The target is a bacterial histidine phosphatase family protein.

Target sequence: MKLYLVRHAQSANNLIWDGSDRADGRNPDPEITDTGHRQAELLAEHLAHPEGEPRQHPFSPGRETSYGLTHVYCSLMTRSVLTAEYIARACDLDLHALADIFEKNGVYEYDGNGVMRGLPGSDRRYFEQRFPGLKLPDGLDSEGWWNRPAESHEEFLDRMQAVVAGIKQRHGDSDDCIAMVAHGDFIDQFINELMSVPRHENNYDSDWVANWTFHNTSISRIDFTRGSHTAVYLNRIEHLPIELITW

Starting minibinder sequence: GLESVEDVLKALSKEKDAEVTVEESTVEEDGEEYAAITLTVSKKRKDGRIAIQSIRFSWKADYPKAGKLKKEHLEAALPAGEMILNQLAYF

Structure prediction before any mutation:
């Protein structure tokens, strides 16, 4: 399979950094901005109808000439669904929400002492009313899709392993081409788990860590074959004009 | 030998169509301060499209005072930069 990891379009929380204190105005489940809608539209047009030359080197691809998407996945976070709907419409594909590709920590707010407190997240009724075409996962809790404490780091790492196992089980060595709309910290850790980023030993127990950055609507391609995987490229944003490049 | 940020930049700056920067910074997370270096590699095509990738290395222990980097951080930054440059070679 070919996996295209896509970071959601600019959300209200991404924008708040420019003009306010981080503690004030944070939304646990933000919408995408007007800029985000434009980014998602350009992303979807690019994924459906890329303008580029044929691949000239099988080991280092040039511009994509066809993504050939067969599946579109999103998380249960509103910004991911909103971004992914543009892709699903442009490619004439169903959109499936996956329960396990949400951003690090889950749905939460800070309490009066600066401690993260988990929130329920949206329930099945919210998704059915707002996103009537969205294919929801089985067993979505009537009290919300999160409804637990904030995710710990160890839980996050365990989840990354489960996500990889799940996508390999569903798609394996198939010819499927998958767009997975996810989140900055999710994609960063997913890449670190798969690609043995510099100092891939247990250096997370040491005095340093490594983090990759991804722009809003960036595309990262990983190919999976027979129990192996290759990062073909990270953080491509060629569909965006300079004025629409955001973090 | 890698003894400074400039040695990393010099080793990576052989790619004519790419720009490489390395910046030292302080990052605050959960009420604690971290020292960090951020490597950014970018490439702009004649049609105006841009490829850009950053990786940040951060550490919690003794903050390096200005100009003090651990050799290990420089040794991690160089191969990460080379990997990004290889991915951008045909952009």
């Amino acid at each position: 399979m070919k996996l295209y990891l896509v970071r959601h379009a600019q959300s209200a929380n991404n924008l708040i950094w420019d003009g306010s204190d981080r503690a004030d105005g944070r939304n646990p489940d933000p919408e995408i901005t007007d800029t985000g809608h434009r980014q998602a539209e350009l992303l979807a047009e690019h994924l459906a109808h890329p303008e580029g030359e044929p691949r000239q080197h099988p080991f280092s691809p040039g511009r994509e000439t066809s993504y050939g998407l067969t599946h579109v996945y999103c998380s249960l976070m509103t910004r991911s669904v909103l971004t992914a709907e543009y892709i699903a419409r442009a490619c004439d594909l169903d959109l499936h929400a996956l329960a396990d590709i949400f951003e690090k920590n889950g749905v939460y707010e800070y309490d009066g002492n600066g401690v993260m407190r988990g929130l329920p997240g949206s329930d099945r009724r919210y998704f059915e009313q707002r996103f009537p075409g969205l294919k929801l996962p089985d067993g979505l809790d009537s009290e919300g899709w999160w409804n637990r404490p904030a995710e710990s780091h160890e839980e996050f790492l365990d989840r990354m392993q489960a996500v990889v196992a799940g996508i390999k089980q569903r798609h394996g060595d198939s010819d499927d081409c998958i767009a997975m709309v996810a989140h900055g910290d999710f994609i960063d850790q997913f890449i670190n788990e798969l690609m043995s980023v510099p100092r891939h030993e247990n250096n997370y127990d040491s005095d340093w860590v490594a983090n990759w950055t991804f722009h809003n609507t960036s595309i990262s391609r990983i190919d999976f074959t027979r129990g192996s995987h290759t990062a073909v490229y990270l953080n491509r944003i060629e569909h965006l004009p300079i004025e629409l490049i955001t973090w | 030998g890698l003894e400074s940020v400039e040695d990393v930049l010099k080793a990576l700056s052989k790619e004519k169509d790419a720009e490489v920067t390395v910046e030292e910074s302080t990052v605050e997370e959960d009420g604690e301060e971290y020292a960090a270096i951020t490597l950014t590699v970018s490439k702009k095509r004649k049609d105006g499209r841009i490829a850009i990738q950053s990786i940040r290395f951060s550490w919690k222990a003794d903050y390096p005072k200005a100009g003090k980097l651990k050799k290990e951080h420089l040794e991690a930054a160089l191969p990460a930069g080379e990997m990004i440059l290889n991915q951008l070679a045909y952009f």

All structures and shifts in binding described here are computational predictions rather than experimental observations.

## Step 1: Strand 2 and helix 2

With A35L+H73M+A89S, predicted binding is greatly improved. Binder position 73, in helix 2, lies against the target's Trp208 before and after, and flexible, nonpolar methionine may suit that ring better than histidine. Neither position 35 nor 89 makes a lasting target contact.

Elsewhere, binder Gln53, Tyr63 and Gln87 gain contacts, while binder Arg45 leaves the like-charged target Arg63. No single change can take the credit. All three carry forward in the new parent sequence, the best design so far.

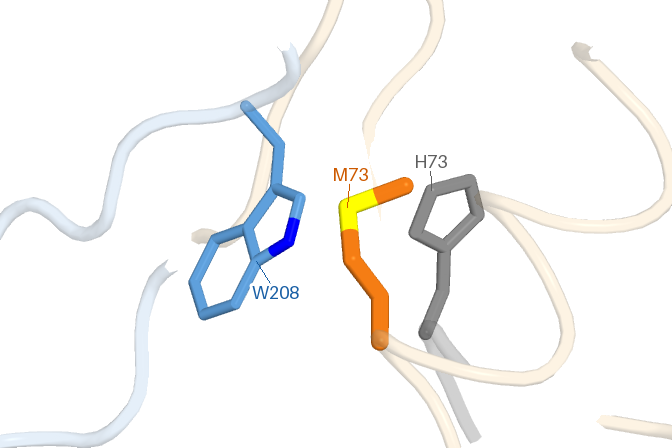
H73M beside target Trp208, with the old side chain gray, the new one orange and the target blue. Each close-up shows one of several predicted models, with close polar atoms joined by dashes; the text follows the consensus of the predictions, so the two can differ.

## Step 2: Position 53

Q53W is predicted to bind far more weakly. Gln53, in binder strand 3, rests against target Leu234 and hydrogen-bonds to its backbone. The tryptophan variant cannot be placed reliably on the target, perhaps because the rigid ring cannot reproduce glutamine's fit and hydrogen bonding.

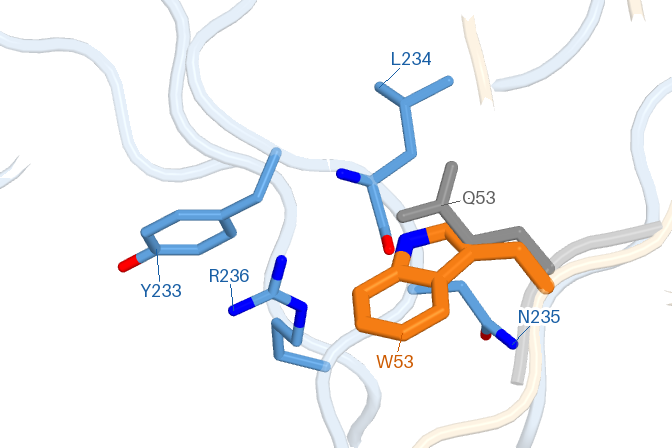
Q53W overlaid on the parent's pose, near target Tyr233, Leu234, Asn235 and Arg236.

## Step 3: Charged side chains

R45Q+R49K+E72A underperforms badly in silico. In the parent sequence, Arg45 forms a salt bridge with target Glu238, although it also sits near the positive target Arg55. Binder Arg49 leans on Glu238 and hydrogen-bonds to its backbone, while binder Glu72 only grazes target Trp208.

The variant has no dependable pose. Disturbing both arginines around Glu238 is a plausible cause, but the changes are not tested separately.

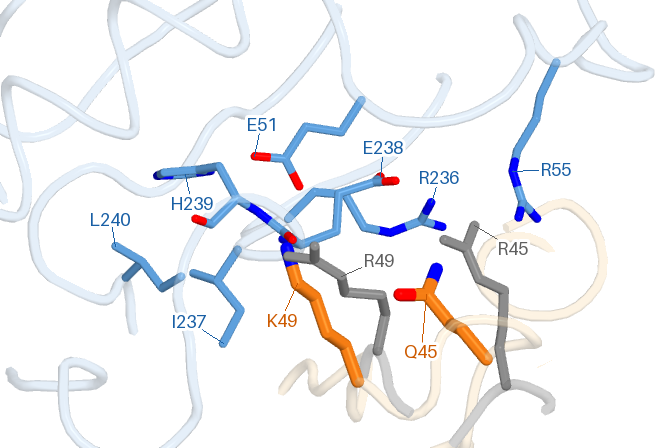
R49K and R45Q overlaid on the parent's pose, with target residues including Arg55, Arg236 and Glu238.

## Step 4: Position 88

L88E sharply reduces predicted binding. Leu88, in binder helix 2, only brushes target Arg236. A glutamate might seem a natural partner for that arginine, yet the model finds no convincing complex. So slight a contact does not explain the result; leucine may instead support the binder's own fold.

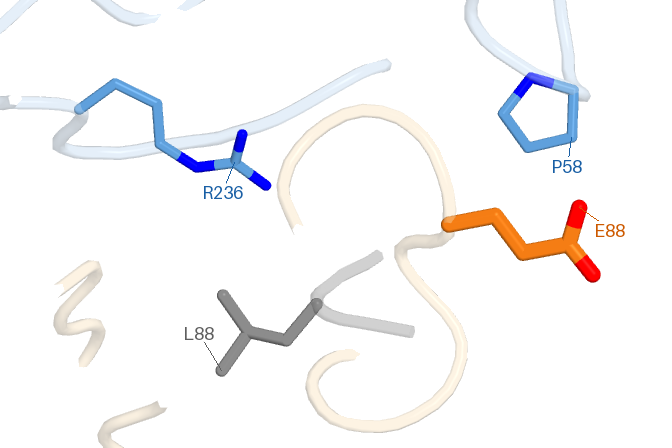
L88E overlaid on the parent's pose, near target Pro58 and Arg236.

## Step 5: Loops and helix 2

For Y63V+E72Q+F91L, predicted binding is reduced. Valine gives up the hydrogen bond and side-chain contact between binder Tyr63 and target Asp207, and Gln72 loses a marginal touch on target Trp208. At the binder's C-terminus, Phe91 reaches target Arg236 and Glu238, whereas the smaller leucine reaches only Arg236.

Binder Ile50 and Gln87 also lose contacts, so the cost cannot be assigned to one change.

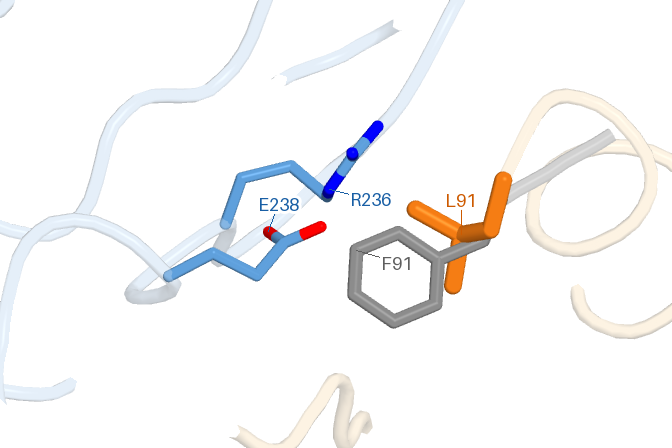
F91L beside target Arg236 and Glu238.

## Step 6: Position 55

The I55T variant is predicted to bind much more weakly. Ile55, in binder strand 3, nestles against target Ala210 and Trp212. Threonine keeps the branched shape but is smaller and carries a hydroxyl, which probably suits this nonpolar patch poorly. The modelled pose becomes uncertain.

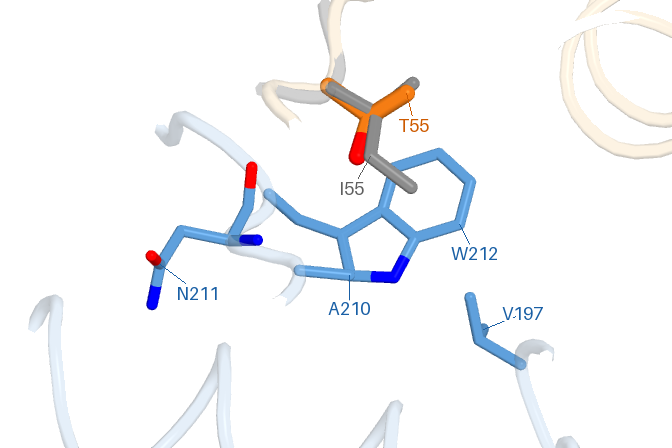
I55T overlaid on the parent's pose, near target Val197, Ala210, Asn211 and Trp212.

## Step 7: Position 50

With I50R, predicted binding is strongly reduced. Binder Ile50, also in strand 3, makes a hydrophobic contact with target Ile245. Arginine brings a charge that an isoleucine partner cannot satisfy, which may be why no reliable complex emerges.

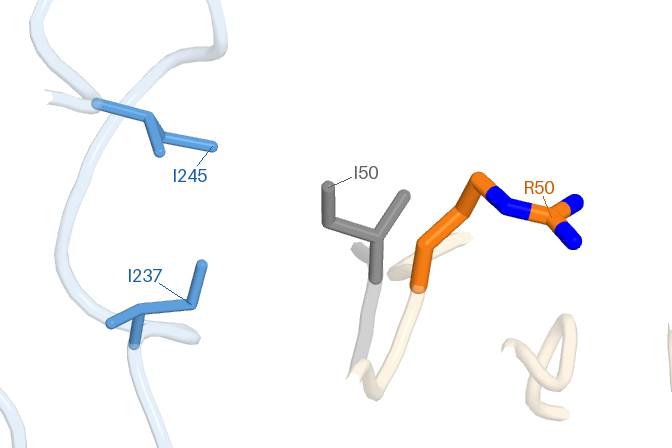
I50R overlaid on the parent's pose, near target Ile237 and Ile245.

## Step 8: Position 90

Y90P underperforms the parent sequence by a wide margin in silico. Tyr90, near the end of binder helix 2, lies against target Pro58, and the variant's placement is unresolved. Proline removes the aromatic ring, but it also restricts the backbone and lacks the amide hydrogen a helix uses. Either effect could matter.

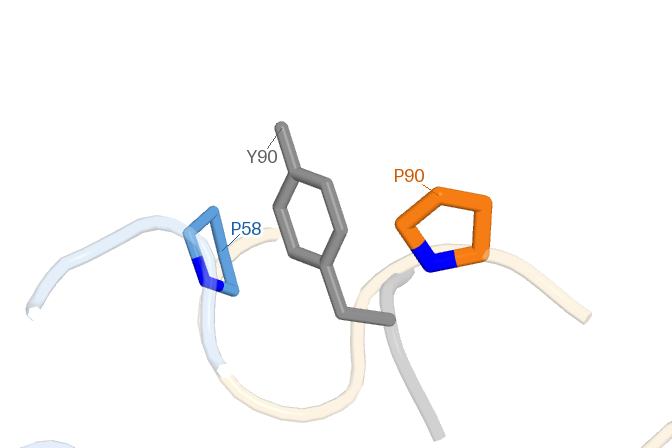
Y90P overlaid on the parent's pose, near target Pro58.

## Step 9: Position 63

Y63S improves predicted binding. Tyr63, in a binder loop, touches and hydrogen-bonds to target Asp207, while serine makes no persistent target contact. Binder Phe57 also loses its contact with target Trp208.

These losses do not explain the gain, though a small polar residue may suit the loop. Since valine lost the same Asp207 contacts in step 5, their loss alone is unlikely to explain that result. Ser63 joins the parent sequence.

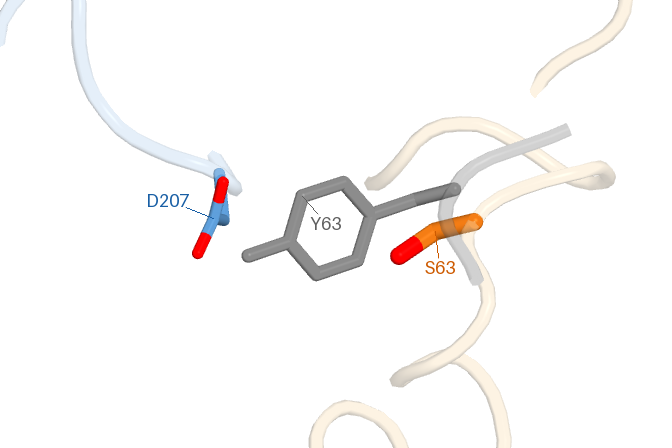
Y63S beside target Asp207.

## Step 10: Strand 3 and helix 2

I55T+K60Q+A80L greatly reduces predicted binding. Binder Ile55 again gives up its nonpolar fit against target Ala210 and Trp212, and the pose is again uncertain. In the parent sequence, Lys60 and Ala80 only skim target Asp207 and Val197, respectively. I55T was damaging alone, so we learn little about its companions except that they do not rescue it.

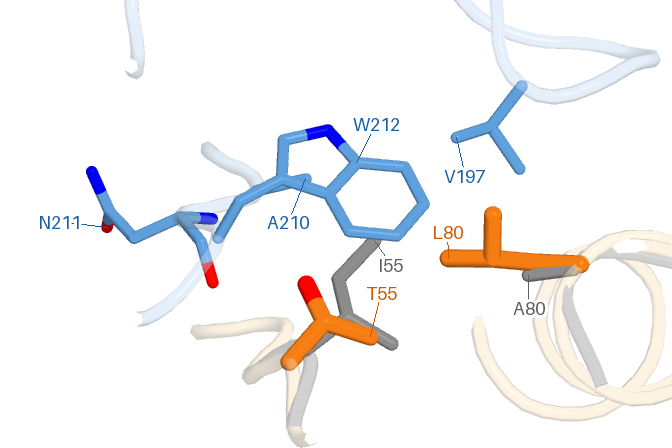
I55T and A80L overlaid on the parent's pose, near target Val197, Ala210, Asn211 and Trp212.

## Step 11: Positions 53, 75 and 79

Q53I+E75Y+P79V is predicted to bind far more weakly. In the current parent sequence, Gln53 lies against target Trp212 and hydrogen-bonds to the backbone of target Thr213, while Glu75 and Pro79 make no sustained target contact.

The variant yields no trustworthy pose. Isoleucine cannot make a side-chain hydrogen bond, which, together with step 2, suggests a preference for glutamine. The two helix changes could also contribute.

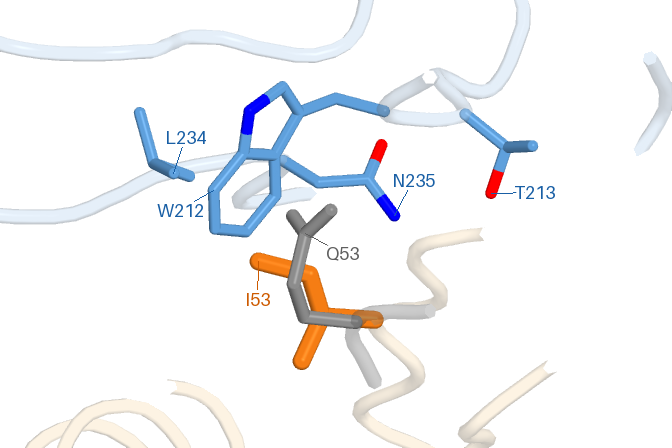
Q53I near target Trp212, Thr213, Leu234 and Asn235.

## Step 12: Helix 2 and the C-terminus

M73I+P79F+F91W outperforms the parent sequence in silico. Binder Ile73 keeps methionine's contact with target Trp208. Phe79 reaches target Val197 and Pro198, a nonpolar surface that proline left unused, and removing proline may also steady the helix. Binder Trp91 stays against target Arg236 and adds a hydrogen bond to target Glu238, something phenylalanine's ring cannot offer.

Nearby, binder Phe57 and Ala76 regain contact with Trp208, and binder Met83 meets target Met195. The individual contributions are unknown, and all three changes carry forward.

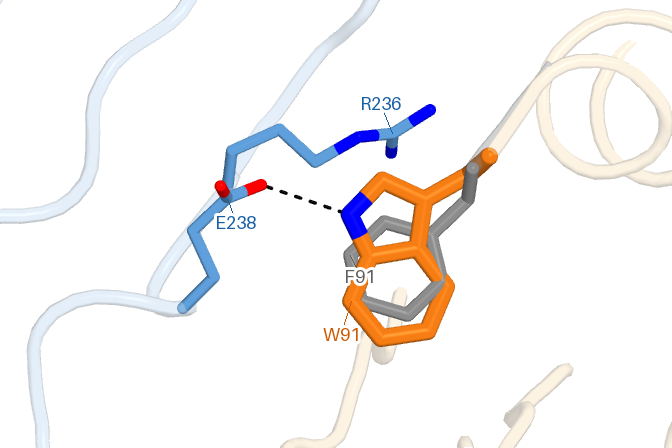
F91W beside target Arg236 and Glu238.

## Step 13: Positions 56, 73 and 88

With R56T+I73A+L88W, predicted binding is much reduced. Binder Thr56 preserves arginine's main-chain hydrogen bond to target Asn211, as strand pairing does not use the side chain. Ala73, however, no longer reaches target Trp208, and Trp88 loses leucine's faint contact with target Arg236.

Binder Ile55, Phe79 and Ile84 also lose contacts, although Trp91 gains one. Thinner hydrophobic packing is a likely cause, but no change is isolated.

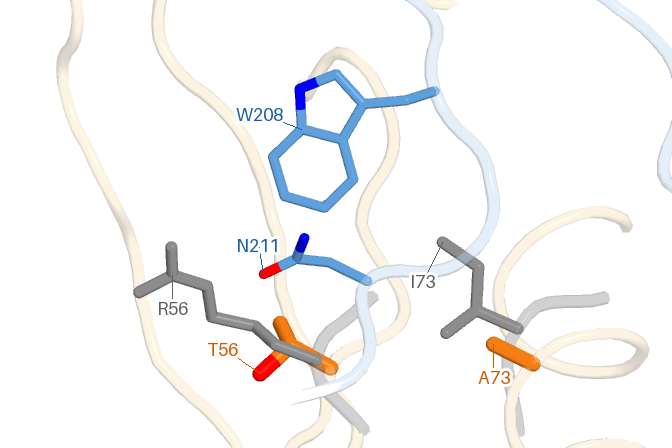
R56T and I73A with target Asn211 and Trp208.

## Step 14: Positions 50, 52 and 88

I50R+I52V+L88Q underperforms severely in silico. Binder Arg50 loses isoleucine's contacts with target Ile237 and Ile245, Val52 retains the backbone hydrogen bond to target Asn235, and Gln88 no longer brushes target Arg236.

Despite new contacts from binder Arg45 and Ala80, binder Tyr90 leaves target His57 and Pro58, and Trp91 loses its hydrogen bond. Given step 7, I50R is the leading suspect, though replacing Leu88 may add to the cost.

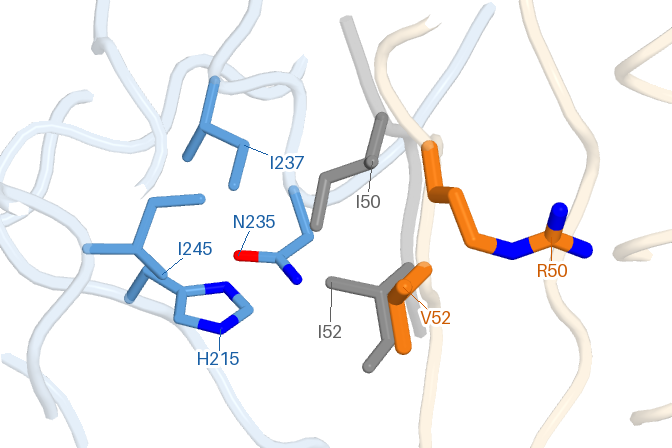
I52V and I50R with target His215, Asn235, Ile237 and Ile245.

## Step 15: Position 90 again

Y90V leaves predicted binding essentially unchanged. Like tyrosine, binder Val90 sits against target His57 and Pro58. The aromatic ring therefore seems dispensable, and proline's effect in step 8 more likely arises from the backbone. The parent sequence keeps Tyr90.

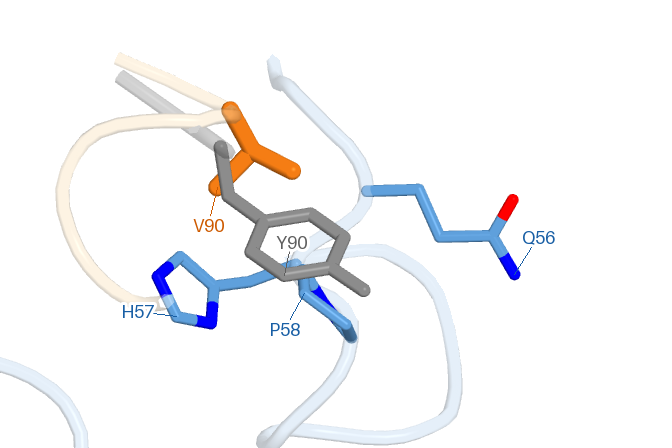
Y90V beside target Gln56, His57 and Pro58.

## What the target asks of a binder

The best design comes from step 12 and differs from the start by A35L+Y63S+H73I+P79F+A89S+F91W. It is predicted to bind far more tightly, with a confidently modelled interface.

Final sequence: GLESVEDVLKALSKEKDAEVTVEESTVEEDGEEYLAITLTVSKKRKDGRIAIQSIRFSWKADSPKAGKLKKEILEAALFAGEMILNQLSYW

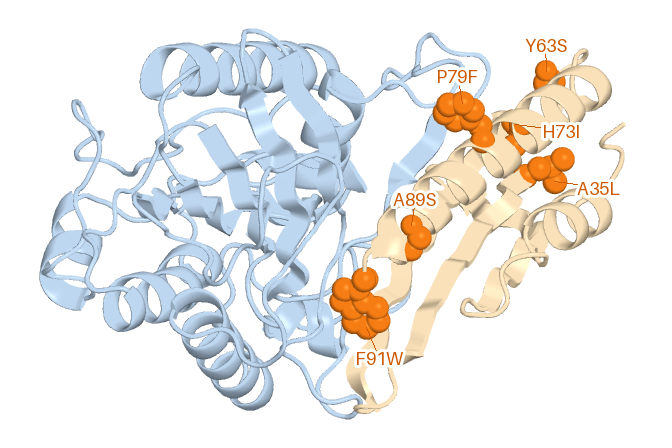
The final complex, with the target pale blue, the binder pale orange and side chains that differ from the start as orange spheres.

The predictions favor a binder that pairs a strand with the target, using the backbones of binder Ser54, Arg56 and Ser58 to meet target Thr213, Asn211 and Val209. Around that pairing, they favor hydrophobic side chains: binder Ile55 against target Ala210 and Trp212, and binder Ile50 against target Ile237 and Ile245. The best design also covers target Trp208 with Phe57, Trp59 and Ile73, Trp212 with Met83 and Ile84, and Val197 and Pro198 with Phe79, though these are not tested singly.

Among the polar contacts, the predictions support keeping binder Gln53 and, less directly, Arg49 and Trp91 as hydrogen-bond partners for target Glu238. Binder position 63 does better with serine than tyrosine, and position 90 accepts tyrosine or valine. The choices to avoid in the binder are arginine at 50, tryptophan at 53, threonine at 55, glutamate at 88 and proline at 90, each of which sharply weakens predicted binding on its own.